User: The target is a bacterial barstar (barnase inhibitor) domain-containing protein.

Target sequence: MPQGPDLPVLVVDGSRFDDLAGFAREVSRLLDGYTWRGNLDALNDVLRGGYGTPPGGFVLRWLHSERSRDALGHAETAHRLERLLPAVDPSGRAAFVARLDAARRGEGPTLFDEIVALVREHGPGGGEAADGVVLELV

Starting antibody Fv, numbered sequentially along each chain: VH: EVQLQQSGADLVKPGASVKLSCTASGFPFGLLDVHWVKQRPEQGLEWIGRIIIIYGNIKYDPKFQGKATITTDTSSNTAYLQLSSLTSEDTAVYYCASRDLYSPEFKQYWGQGTSVTVSS VL: DIQMTQSPASLSASVGETVTITCRASGNIKGNLAWYQQKQGKSPQLLVYSASNLADGVPSRFSGSGSGTQYSLKINSLQPEDFGSYYCQHQAKLPRTFGGGTKLEIK

Backbone model:
């Protein structure tokens, strides 16, 4: 890894959760006085810093990440989208339902995919790479 | 490997609009970002903006706010760049570029470019 | 927004020579700098990312260096295929901005 050989390591262990709520609890254990509840926009703010993560960057080491891919796979994605559907603005409902239907068929991007892309936005190759977050999927 | 195929050259009149396309293959479209880059002769490369497909998150260079609009069509694996109120300053080659958001590798993929000529 | 100042704008050199192209950022980009090569009529191609890492397939005669606001691309033992244009681009935050470019001509 070419980024900072002395970066602190924060660990999220995929063996400790089976759904998004569990993942959010494990991530929140890494933070100082903030409980992240799974809102992806809020995760961007967390990764920018000021919520207890090391300033200057860190390695996020995600253990048992293939288990997390399954836990945050299409079934959990569909479950989340179903919970959000009642609040979706009418103008965006058709696209939202299409994404939900795809997830029910085991197709399309998953919550795991979204979270990985979001974390990588804040590290090498991302649009906010100066935040210095390095993702390791183990 | 990701491959990006761009639409063909356009000759357009001042004041009109044009919509350029960038179609991806070889990788799930939703796991890509798409960047647009302008190249005028003698002016070098200018970054226009980027979309993260899975989020629909779009950012533009302030210089292109109001000029450029990035959209996508996930059913056809295509990203679009619309340029409005065309002037001679918009005459350029426009590139799309992308990377695999899931991979830690720093591989980039570039389309072949689309030439836009604005003349009366 | 971070602006990139690249120099020289043009450069002529002989095969076998070593050249250096520089970029200065208007703010600290913390090593988040890329170098691109563009041959005439072709799309840009990534040469270097994160200031010093060679992209896959790039010959070892290319090297990048720098930190903070000052960065360089060095090309050792120039070959005929190295002529073309070179651009730096910071990737520290959005918008990503390019340097003005360097046109390298081989004598």

Every structure and binding outcome here is a computer prediction, not a measurement.

Is the interaction likely to be reinforced by light A92L, in CDR-L3? The starting design has no reliable pose, so A92 has no known contacts.

Model: No, it is likely undermined. The variant has no reliable pose either, so contacts cannot explain the decline. Alanine stays.

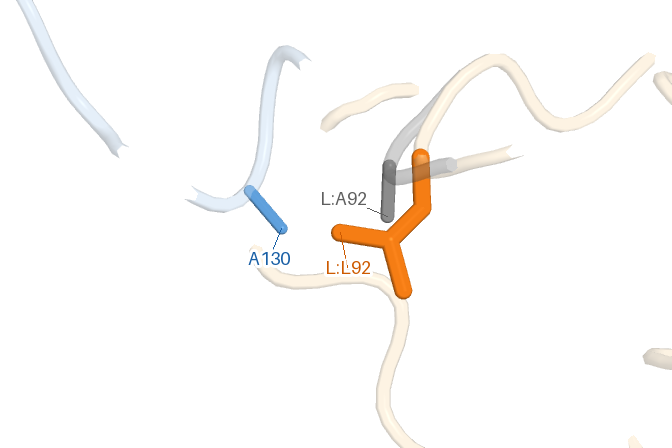
Light A92L near target A130, with the old side chain gray, the new one orange and target residues blue. The close-ups each come from a single predicted structure, whose polar contacts are dashed; a bond that most other predictions lack is treated as absent in the text.

User: Does heavy I54V, in CDR-H2, gain or lose predicted affinity? I54 also has no assignable contacts.

Model: It gains predicted affinity and becomes the current lead. A credible pose emerges, with V54 against target P109 and E114. Being one carbon smaller may let valine settle closer to the helix there.

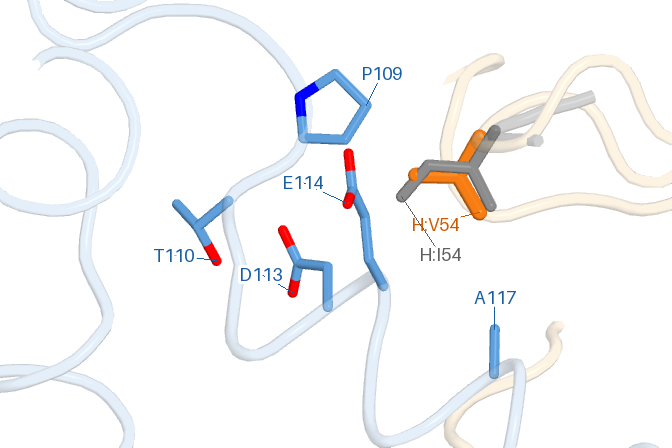
Heavy I54V with target P109, D113, E114 and A117.

User: With light L94I, would the binder hold on more firmly? L94, in CDR-L3, rests on target G127 and shares a backbone hydrogen bond with it.

Model: No, far less firmly in the prediction, and the pose becomes uncertain. Isoleucine branches next to the backbone, which may disturb the close approach to this glycine-rich target loop.

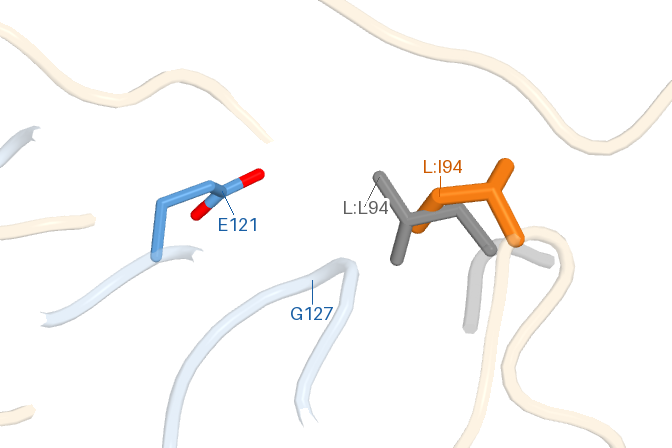
Light L94I, overlaid on the earlier pose, with target E121 and G127.

User: Is light N53F likely to strengthen the interaction? N53, in CDR-L2, only grazes target P2.

Model: No, it likely weakens it greatly, leaving no dependable pose. So slight a contact does not explain the loss, though a large hydrophobic ring may suit this peripheral spot poorly.

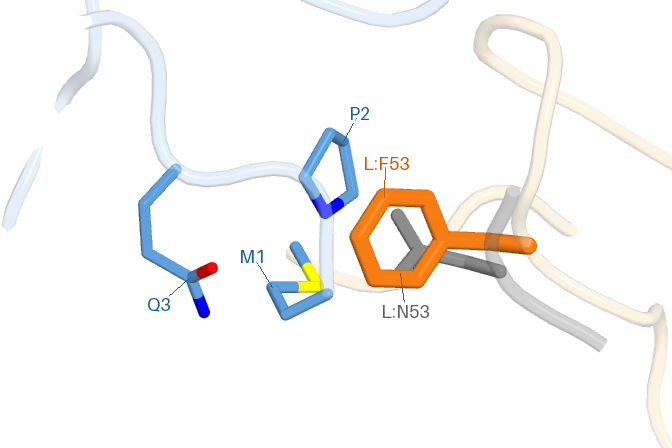
Light N53F with target M1, P2 and Q3.

User: How does heavy F106P compare with the current lead? F106, in CDR-H3, lies against target G125.

Model: It loses much of its predicted affinity and has no settled pose. Proline removes a flat ring suited to lying over glycine, and it may also distort CDR-H3.

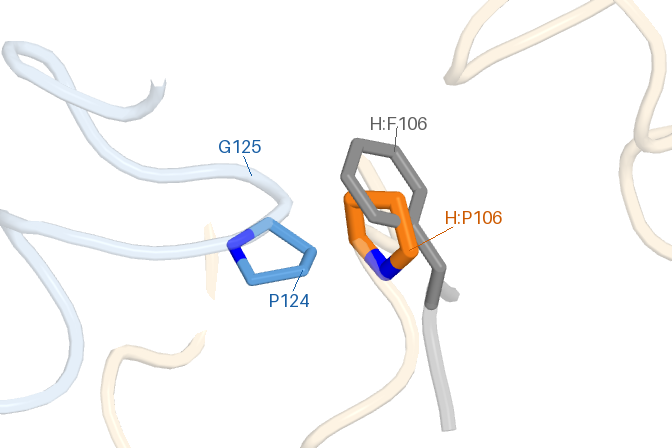
Heavy F106P with target P124 and G125.

User: Would heavy Y102M give a firmer hold? Y102, in CDR-H3, contacts target D113 and V116, hydrogen-bonds to the D113 backbone, and bonds to R120 through its own backbone.

Model: Yes, a firmer hold is predicted, making this the current lead. M102 gives up the D113 hydrogen bond, keeps the other contacts and adds A117, while heavy L31 reaches target P109. A flexible, nonpolar side chain probably follows the helix surface better than a rigid ring.

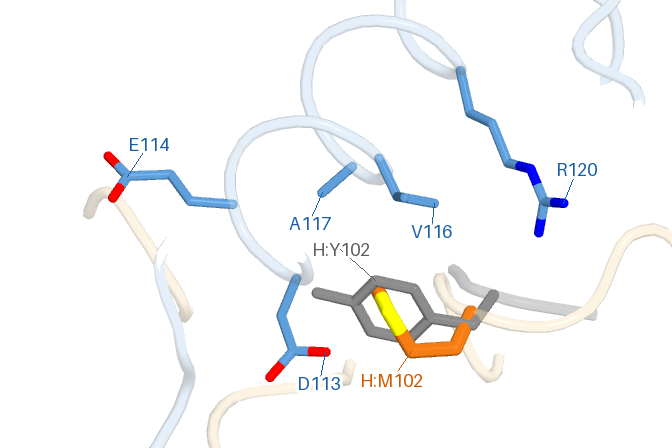
Heavy Y102M with target D113, V116, A117 and R120.

User: Is binding likely to be reinforced by heavy L101Y? L101 touches target A117, and its backbone hydrogen-bonds to R120.

Model: No, it is likely undermined severely. Y101 keeps both interactions, but neighboring M102 loses its packing with target D113 and A117. The bulkier ring may push it out of place.

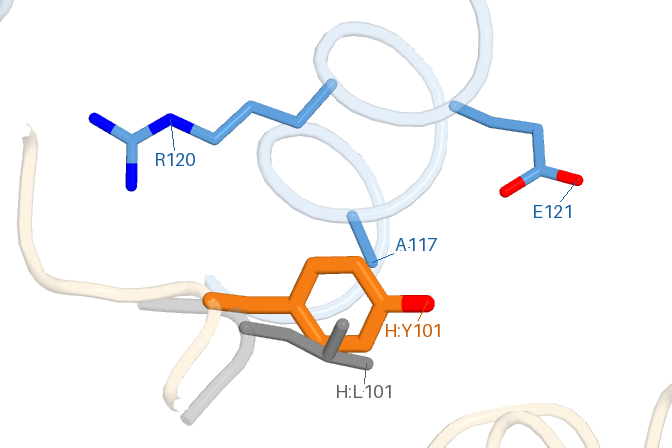
Heavy L101Y with target A117, R120 and E121.

User: Does heavy M102Q gain or lose affinity? M102 covers target D113, V116 and A117, with a backbone hydrogen bond to R120.

Model: Predicted affinity falls sharply. Q102 touches D113 and bonds to its backbone, but loses V116 and A117, and both it and L101 lose their bonds to R120. New hydrogen bonds from heavy Y55 and light Q91 do not compensate. Across tyrosine, methionine and glutamine, nonpolar coverage of the helix seems to matter more than bonding to D113.

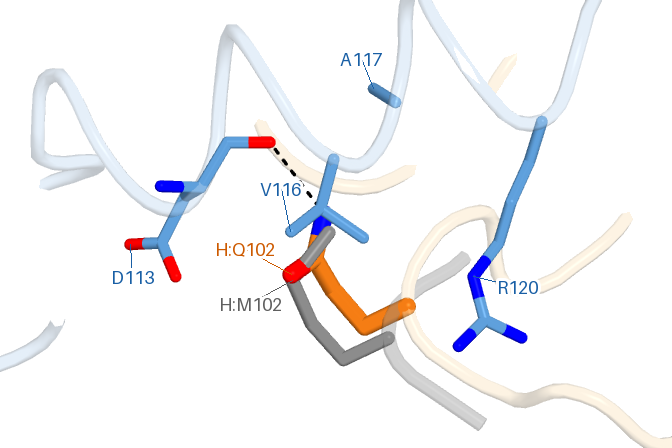
Heavy M102Q with target D113, V116, A117 and R120.

User: Would the binder grip more tightly with heavy R50L? R50, in CDR-H2, forms a salt bridge with target E121.

Model: No, the modelled grip is far looser, with no trustworthy pose. Leucine cannot pair with the glutamate, which suggests the salt bridge anchors the complex.

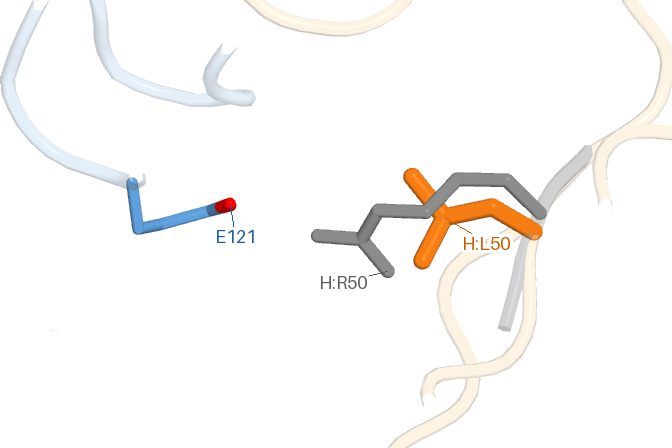
Heavy R50L, overlaid on the earlier pose, with target E121.

User: Is light S50F likely to reinforce the interaction? S50, in CDR-L2, just brushes target P124.

Model: Yes, it is likely reinforced, and this variant becomes the current lead. F50 rests against target P2. Aromatic rings pair well with proline, so the longer reach plausibly adds useful contact at the N-terminus.

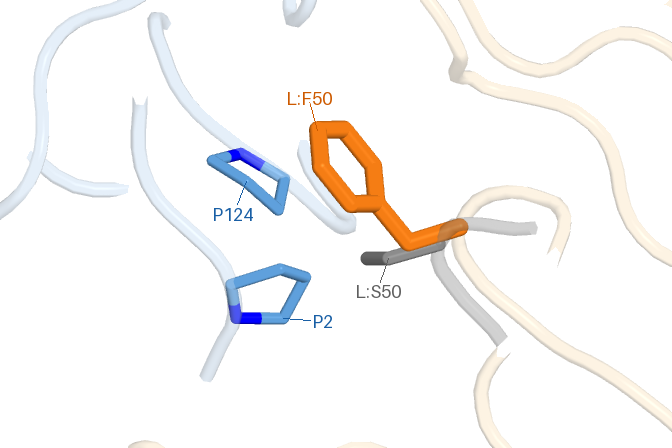
Light S50F with target P2 and P124.

User: What happens to affinity with heavy L31A? L31, in CDR-H1, leans on target P109 and D113.

Model: A large loss is predicted. A31 makes no lasting contact, and although heavy V54 picks up D113, heavy Y55 loses its packing with E114. Alanine is probably too short to reach the target.

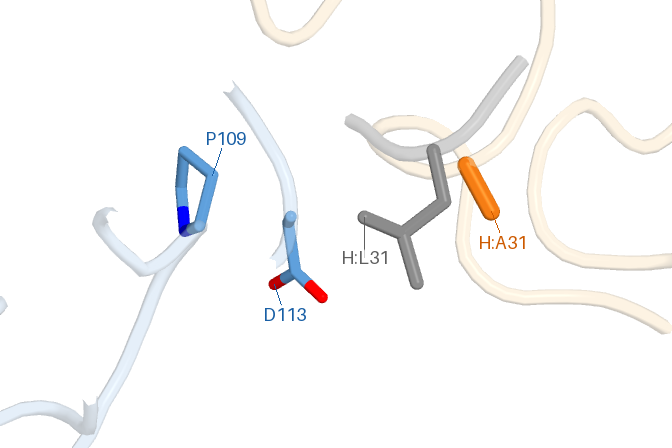
Heavy L31A with target P109 and D113.

User: Would light Q91P make the hold firmer? Q91, in CDR-L3, has only glancing contact with target G126 and A129.

Model: No, it is expected to be much weaker, and the pose is no longer reliable. Those faint contacts hardly account for it, but proline may bend CDR-L3 out of its binding shape.

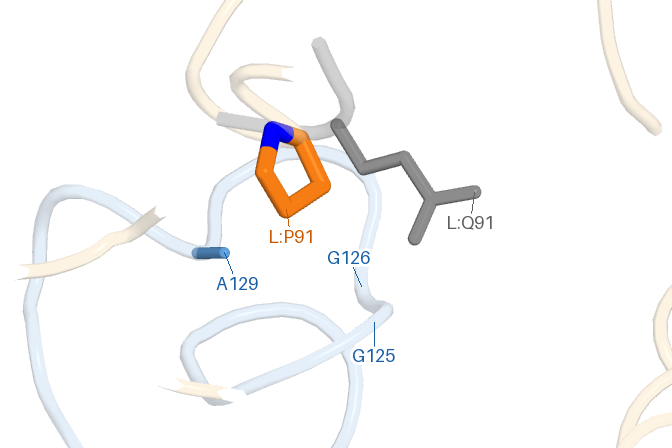
Light Q91P with target G125, G126 and A129.

User: Is the interaction likely to be strengthened by heavy P104N? P104, in CDR-H3, sits against target R120.

Model: Yes, it is likely strengthened, giving a new current lead. N104 hydrogen-bonds to R120 and the L137 backbone, and contacts M1, E136 and L137. Its amide offers bonding that proline lacks, apparently tying the target's C-terminal strand into the site.

Contacts also shift elsewhere. Heavy R99 bonds to the P124 backbone, heavy V54 adds D113, and light Y49 replaces F50 on P2, while heavy L31 loses P109 and M102 loses A117.

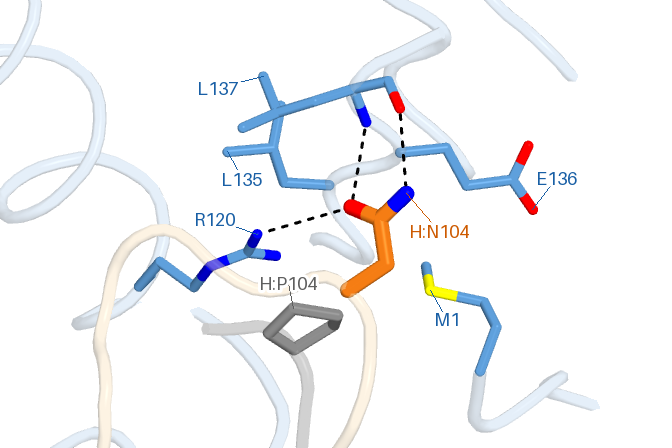
Heavy P104N with target M1, R120, E136 and L137.

User: Does heavy I52V gain or lose affinity? I52, in CDR-H2, skims target A117 and E121.

Model: Neither; predicted affinity is about conserved, so isoleucine stays. V52 only skims E121. Heavy Y55 and light N53 gain hydrogen bonds, while heavy V54 loses D113 and light L94 loses its bond to G127. These changes may roughly cancel.

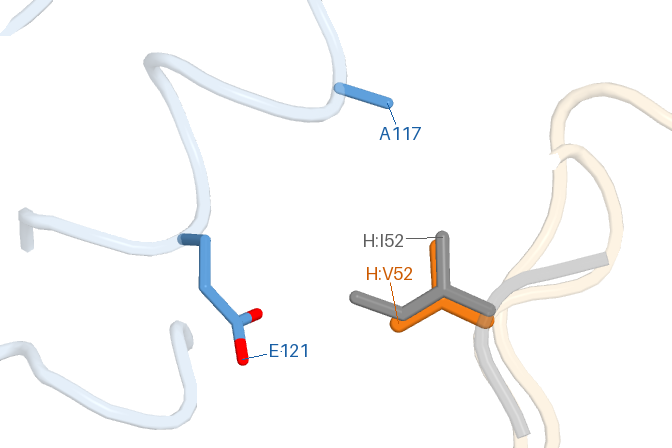
Heavy I52V with target A117 and E121.

User: Would light A92L give a firmer hold in the current lead? Here A92 makes backbone hydrogen bonds with target A129 and A130.

Model: No, the predicted hold is about as firm as before, and alanine stays. L92 keeps both bonds and adds packing on A130, but light N32, Y49 and L94 each lose an interaction. Leucine helps in neither background, which fits a position working mainly through its backbone.

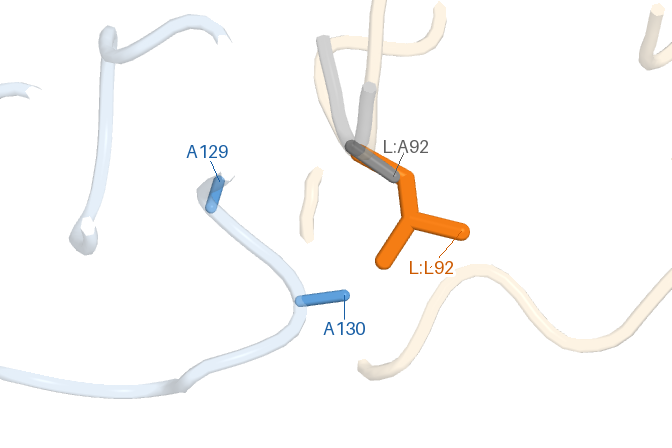
Light A92L with target A129 and A130.

User: Is binding likely to be reinforced by heavy R99D? R99, in CDR-H3, hydrogen-bonds to the target P124 backbone and lies near the like-charged R120.

Model: No, it is likely undermined badly. D99 hardly reaches G125, heavy F106 loses P124, and light N32 loses A129. Arginine's length and hydrogen bond seem to outweigh any repulsion from R120.

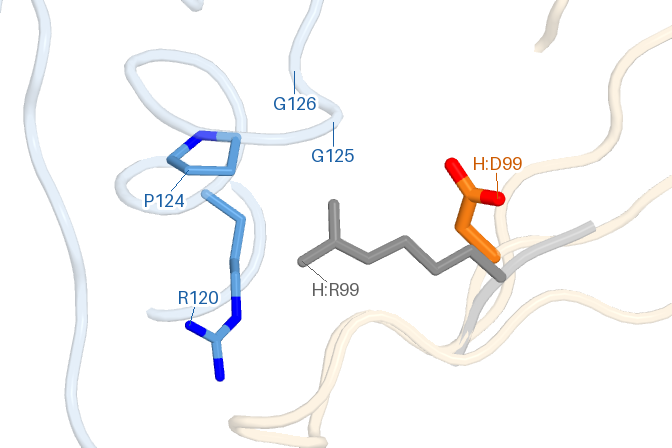
Heavy R99D with target R120, P124 and G125.

User: How does heavy L101I compare with the current lead? L101 now contributes a backbone hydrogen bond to target R120.

Model: It loses predicted affinity. I101 touches A117, but the R120 bond passes to M102. Light F50 regains P2, while heavy R99 loses its P124 bond and V54 loses D113. Branching near the backbone may shift the loop, so, as with tyrosine, the harm may come through neighboring residues.

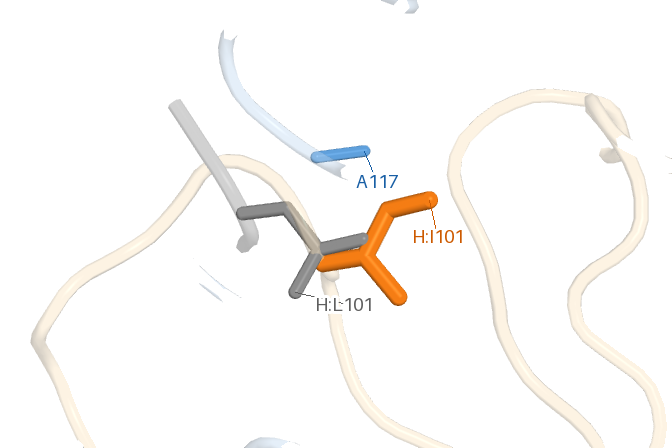
Heavy L101I with target A117.

User: Which design is best overall, and what does this target want from a binder?

Model: The best carries heavy I54V, Y102M and P104N with light S50F. It has a confidently modelled interface and far better predicted binding than the start.

Final sequence: VH: EVQLQQSGADLVKPGASVKLSCTASGFPFGLLDVHWVKQRPEQGLEWIGRIIIVYGNIKYDPKFQGKATITTDTSSNTAYLQLSSLTSEDTAVYYCASRDLMSNEFKQYWGQGTSVTVSS VL: DIQMTQSPASLSASVGETVTITCRASGNIKGNLAWYQQKQGKSPQLLVYFASNLADGVPSRFSGSGSGTQYSLKINSLQPEDFGSYYCQHQAKLPRTFGGGTKLEIK

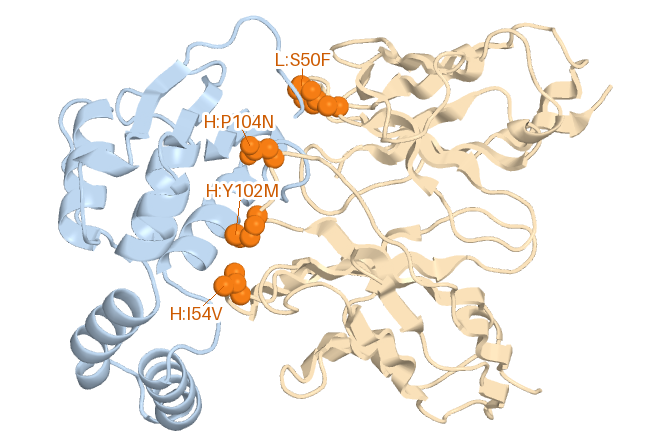
The whole final complex, with the target pale blue, the binder pale orange and side chains that differ from the start as orange spheres.

Along the target helix from D113 to E121, the predictions favor well-fitted nonpolar side chains on the heavy chain: leucine at 31 and 101, compact valine at 54 and flexible methionine at 102. They also favor polar anchors, with heavy R50 pairing with E121, R99 bonding to the P124 backbone, and N104 linking R120 to L137.

From target P124 to A130, they favor close backbone contact, with heavy F106 lying over P124 and G125, and light A92, L94 and R96 supplying hydrogen bonds. Phenylalanine is preferred to serine at light 50, although Y49 holds target P2 in the final model.

The predictions argue against proline at heavy 106 or light 91, isoleucine at heavy 101 or light 94, and large rings at heavy 101 or light 53. They also disfavor alanine at heavy 31, polar glutamine at heavy 102, and giving up the arginine at heavy 50 or 99.